The target is human Pleckstrin homology-like domain family B member 1 (PHLDB1).

Target sequence: SKVCRGYLVKMGGKIKSWKKRWFVFDRLKRTLSYYVDKHETKLKGVIYFQAIEEVYYDHLRSAAKKRFFRFTMVTESPNPALTFCVKTHDRLYYMVAPSAEAMRIWMDVIVTGAE

Starting nanobody, numbered sequentially along the chain: EVQLVESGGGLVQPGGSLRLSCAASGFDFDLYNMSWVRQAPGKGLEWIGRIWTRGSTNYNPSLKSLVTISRDNSKNTLYLQMNSLRAEDTATYYCARDIKFFKNPKTGETTWYMDVWGQGTTVTVSS

In silico complex, binder last:
């Protein structure tokens, strides 16, 4: 579709805590924007499609890459199985979907924009 | 354990049709995009296509007229329908789980990392 909207919980950029944000994927504008809430009156950030470099499942990253590290992130995901990552050239976004269905929708939609 | 098992291969005559199955276990199948890949004797791997979690598909342009990929999330099963088979379609056919999308920022080229592969099922097209 041209537009996908919904709430995702994401790790904050400046303050490292999990925050609920209203995400808007817009194929015509070629952006993934997020707002404070569904009224879309206060923009919190924009991810341009051309900046997206990777999209993946967070729990598989941990299993594959950093099994040696003896540390736990202070702000671990409230639901690791439903957490996916979007990497841009300057930031790694962690996003938690409200359900497995929502997760697969958002990951698929974002990848189609980035392609 | 995460596992993919292909079945349905065998001997088929030119012009014939065949449906391959891939049974998935040990993971939440409906959360993952899946690919079919084949390898002809003495050749490299050739990507056939991908089916997305919601059922849309992408195909290798050279094969798109010959194949249809489908999935049944309630049965954790991936399918490859092949029609009008020719001798050059003789190969071992693998299913694989796509887990990570990559886009090269300099060239724009895209790729997928596939972490789990099946053992393969062999299709022989011969008169």

All structures and outcomes described here are computed predictions, and none has been tested in the laboratory.

The first design carries W52E, in CDR2, and is a poorer predicted binder than the starting nanobody. The tryptophan lies against target D108, V111 and T112, on one face of a helix, and reaches E115 just beyond it. With glutamate in its place, the binder has no reliably modelled position. The likely trouble is twofold: a broad ring is lost, and a negative charge arrives beside two acidic target residues. The starting sequence remains the working design.

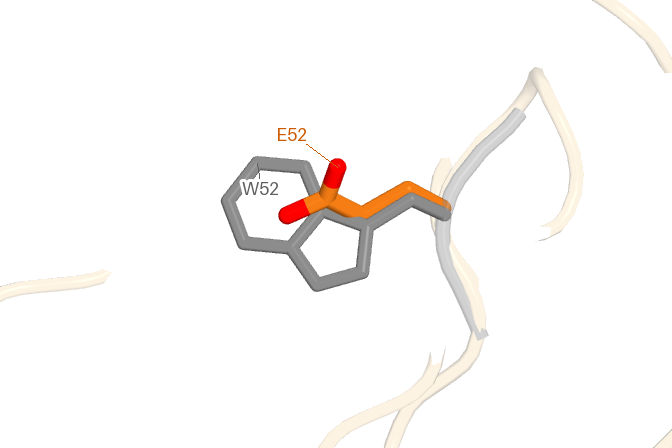
W52E with the old binder laid onto the new pose and no target residue in range; close-ups show the old side chain in gray, the new one in orange and any target residues in blue. The close-ups each come from a single predicted structure, whose polar contacts are dashed; the text follows the consensus of the predictions, so the two can differ.

W52H is predicted to be harmless, though it brings no gain. The smaller ring rests on target T112 alone and adds a hydrogen bond to E115. Nearby, binder N33 and T53 lose their hydrogen bonds to target D108, which forms a salt bridge with binder R54 instead. These gains and losses appear to cancel, and the edit is not carried forward.

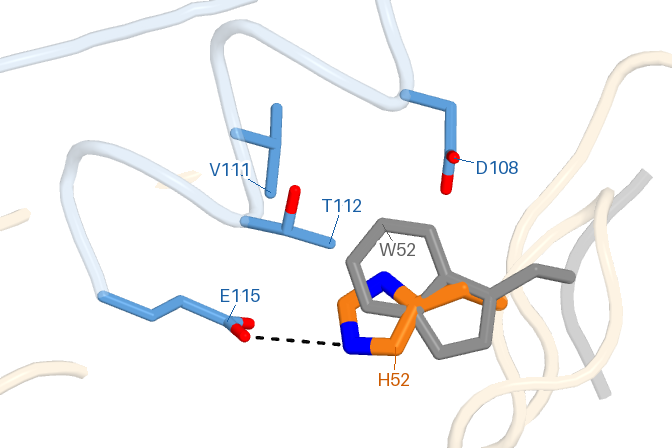
W52H beside target D108, V111, T112 and E115.

With W52Y, the nanobody is a better predicted binder. Tyrosine lies against target T112 and E115 and forms a hydrogen bond to E115. Binder N33 and T53 again give up their bonds to target D108, while binder L31 gains contact with target M103 and R104, and binder R54 with D108. Tyrosine may suit this partly acidic surface because it combines the polar bond that histidine makes with a larger aromatic face. This variant becomes the working design.

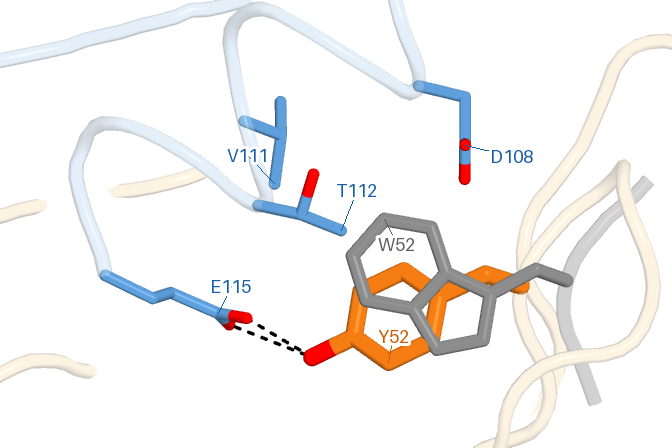
W52Y with target D108, V111, T112 and E115.

F101I, in CDR3, is strongly disfavored by the calculation. The phenylalanine sits where a target strand meets the end of the helix, touching E54, V55, V111, A114 and E115, and its backbone is hydrogen bonded to that of target V55. The isoleucine variant cannot be placed with confidence, so its contacts offer no explanation. Isoleucine is also hydrophobic, which suggests a problem of shape: it branches next to the backbone and may not reach far enough into the site.

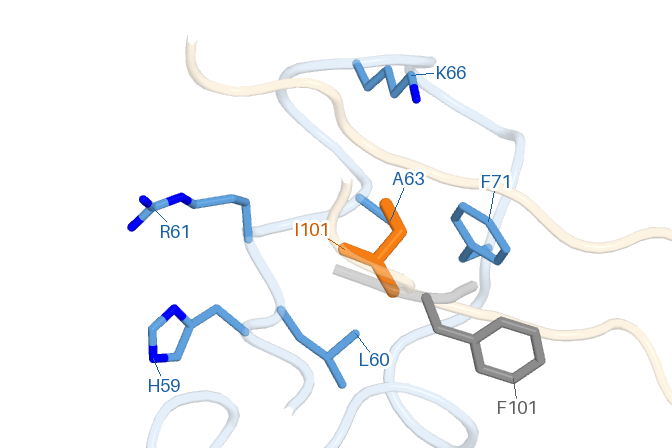
F101I with the old binder laid onto the new pose, showing target H59, L60, R61, A63, K66 and F71.

Back in CDR2, R54W is predicted to destabilize the complex greatly. In the working design, this arginine lies along target I105 and D108 and forms a salt bridge with D108. Tryptophan leaves the binding arrangement uncertain. Its ring could in principle cover a nonpolar neighbor such as I105, but it is rigid and has no positive charge to offer the aspartate.

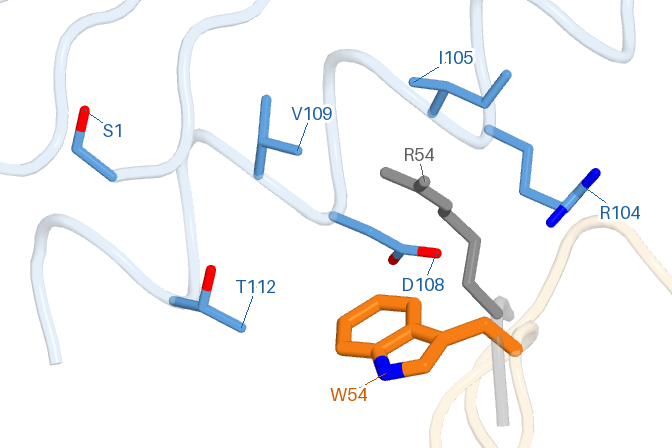
R54W among target S1, R104, I105, D108, V109 and T112.

R54N also gives a poorer predicted binder, though the loss is less severe. Again no dependable pose emerges. Asparagine can form hydrogen bonds, but it is short and neutral. Since both a bulky aromatic and a small polar replacement fall behind, arginine's charge and reach toward target D108 probably matter. Binder R54 stays.

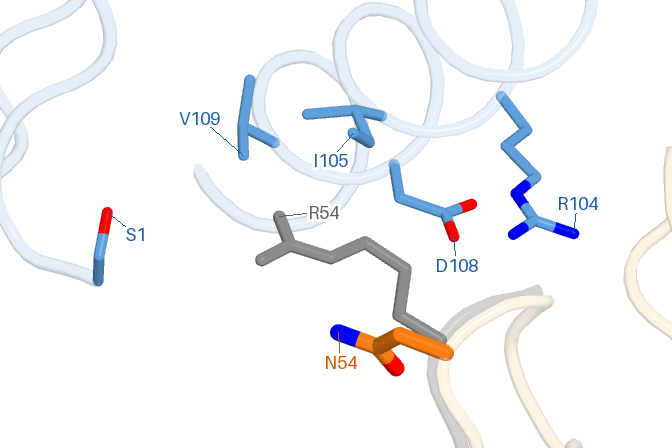
R54N among target S1, R104, I105, D108 and V109.

The edit F101S is predicted to be very harmful. Serine removes nearly all the nonpolar surface that phenylalanine lays against target V55, V111 and A114, and the calculation finds no convincing placement for the binder. Serine could still make the same backbone hydrogen bond, so the result suggests that this pairing needs support from a well-fitted side chain.

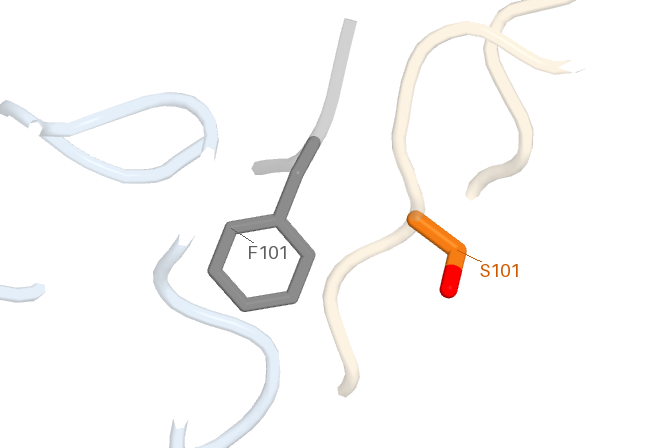
F101S with the old binder laid onto the new pose and no target residue near enough to draw.

At the neighboring position, F102I is favored by the calculation. The phenylalanine rests against target E54, whereas the isoleucine only grazes E53 and E54. A salt bridge between binder D30 and target R104 also disappears, so the contacts do not explain the gain. One possibility is that a β-branched residue encourages the extended backbone with which this part of CDR3 runs alongside the target strand. F102I joins W52Y in the working design.

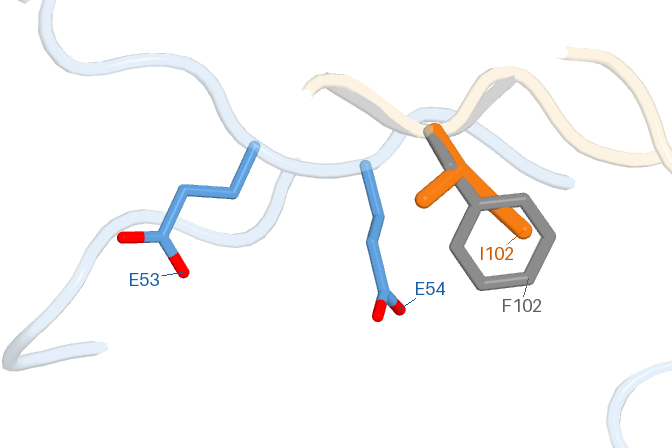
F102I next to target E53 and E54.

N33Q, in CDR1, probably makes a poorer predicted binder. The asparagine makes only slight contact with target Y57, while the longer glutamine forms hydrogen bonds to both Y57 and D108. Other contacts shift too: binder Y52 gains target V111 but no longer lies against E115, and binder R54 loses its salt bridge to D108. The new hydrogen bonds may not repay the disturbance to those neighbors, and the edit is left behind.

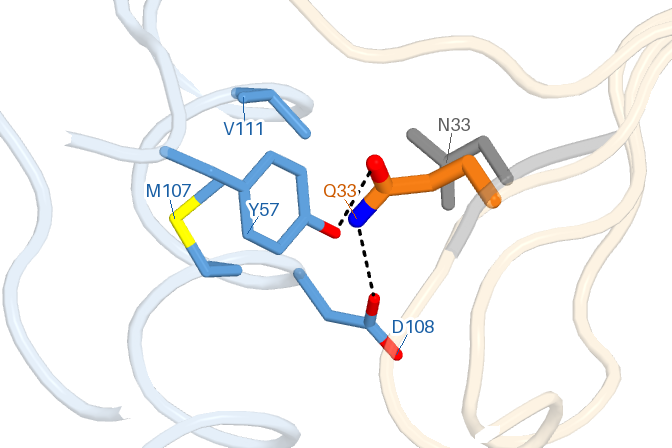
N33Q with target Y57, M107, D108 and V111.

The calculation heavily disfavors K100E, in CDR3. The lysine stretches across target E54, Y56 and A64 and forms a salt bridge with E54. After the edit, no well-defined complex is predicted. The simplest reading is electrostatic, since reversing the charge turns an attraction into a repulsion right beside the backbone pairing at binder position 101.

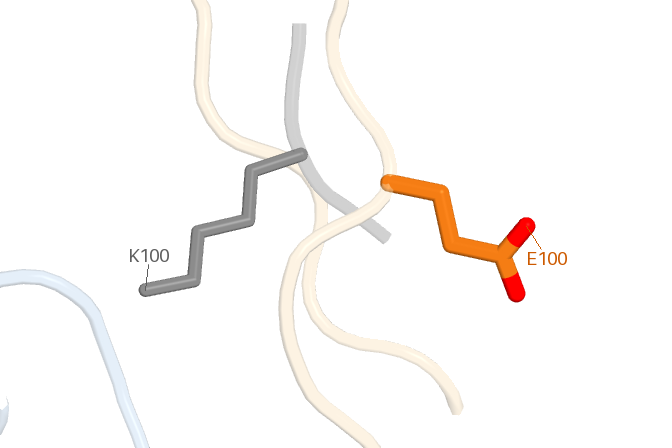
K100E with the old binder overlaid on the new pose and no target residue within drawing range.

N33I is predicted to stabilize the complex substantially. In place of asparagine's glancing contact, residue 33 now has a backbone hydrogen bond to target Y57. Binder L31 gains contact with target L82, binder Y52 reaches V111, and binder T53 adds a backbone hydrogen bond to D108. Some packing is lost, including that of binder Y32 on target L60. Because the new bonds use the binder's backbone, isoleucine probably acts indirectly, seating CDR1 and CDR2 more favorably than either amide side chain does. The working design now carries N33I, W52Y and F102I.

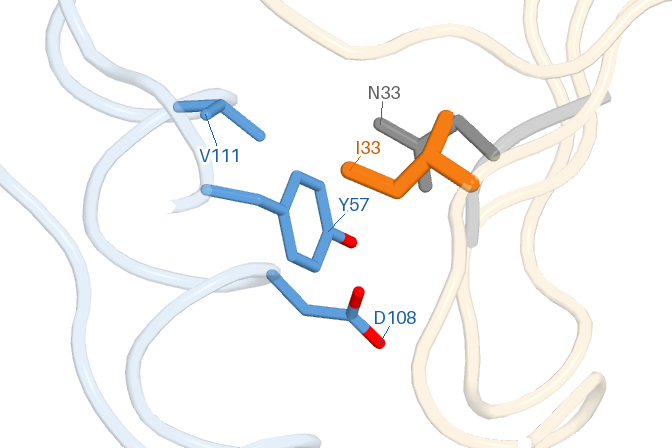
N33I with target Y57, D108 and V111.

In CDR3, I99L leaves predicted binding about the same. Both isomers lie against target Y57 and pair with its backbone. Leucine loses contact with target H59, and binder Y52 with V111, while binder W112 gains a hydrogen bond to target E115. The preserved hold on Y57 seems to matter more than where the side chain branches. The working design keeps I99.

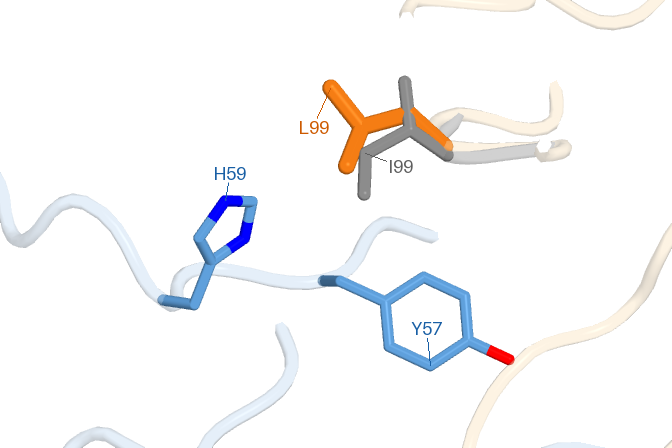
I99L beside target Y57 and H59.

The design with D115T, near the end of CDR3, is a much poorer predicted binder. The aspartate has no persistent contact with the target, whereas threonine touches target A63. Binder Y32, R97 and I99 come to lie against target L60, while I99 loses its packing on Y57 and H59, and binder Y52 leaves V111. The aspartate may help hold CDR3 in shape from within the nanobody, in which case the new contacts reflect a displaced loop. The edit is not kept.

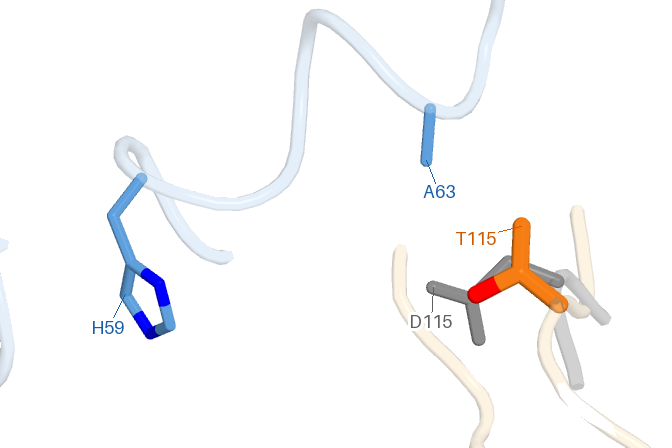
D115T near target H59 and A63.

F101L is predicted to be harmless, with no clear advantage. Leucine preserves the backbone pairing with target V55 and the packing on V55, A114 and E115, and it also touches V111. Elsewhere, small packing contacts come and go, and binder K103 approaches the like charge of target R30. An aromatic ring thus appears unnecessary here. Leucine, like phenylalanine, branches one carbon further out than isoleucine does, which may let it fill a space that isoleucine and serine cannot. The working design retains F101.

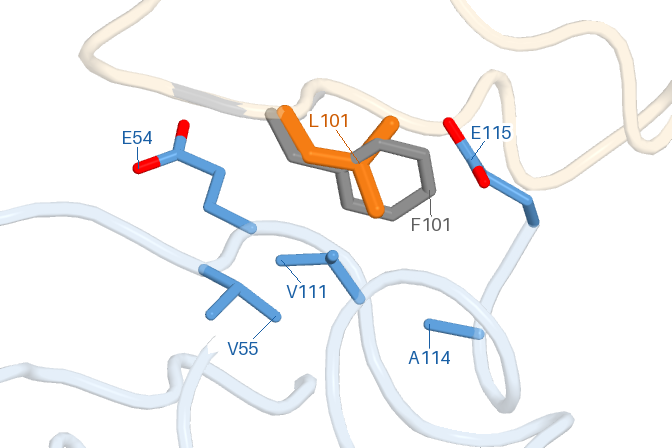
F101L among target E54, V55, V111, A114 and E115.

The best design overall carries N33I, W52Y and F102I, and it is a far better predicted binder than the starting nanobody.

Final sequence: EVQLVESGGGLVQPGGSLRLSCAASGFDFDLYIMSWVRQAPGKGLEWIGRIYTRGSTNYNPSLKSLVTISRDNSKNTLYLQMNSLRAEDTATYYCARDIKFIKNPKTGETTWYMDVWGQGTTVTVSS

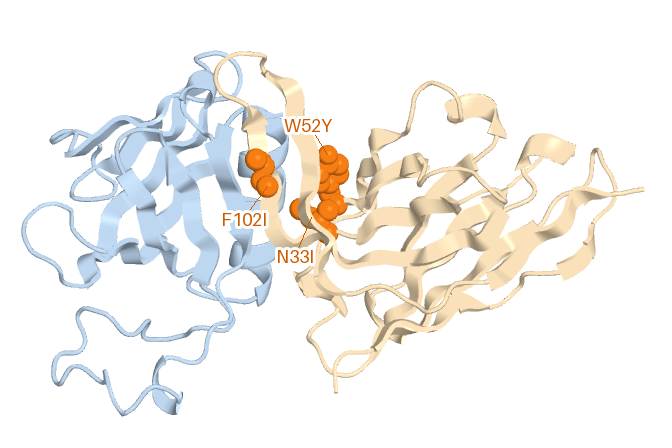
The whole final complex, with the target in pale blue, the binder in pale orange and the side chains that differ from the start as orange spheres.

Against this target, the predictions favor a binder that engages both the strand from E53 to Y57 and the helix running from A100 toward E115. CDR3 holds the strand through backbone hydrogen bonds, pairing binder I99, F101 and K103 with target Y57, V55 and E53, respectively. Binder position 101 needs a hydrophobic side chain of the proper shape, with phenylalanine and leucine doing about equally well. Position 99 accepts isoleucine or leucine, and position 102 does better with isoleucine than with phenylalanine despite scarcely meeting the target.

On the helix, the calculation prefers tyrosine at binder position 52, where it covers target V111 and T112 and forms a hydrogen bond to E115. In CDR1, it prefers isoleucine at position 33, while L31 lies against target L82, A100 and M103. Positive side chains are favored opposite the target's acids, with binder K100 facing target E54 and binder R54 facing target D108.

The predictions argue against glutamate at binder positions 52 and 100, neutral replacements for R54, isoleucine or serine at 101, and probably glutamine at 33. They also favor keeping binder D115, which appears to matter even without a steady contact of its own with the target.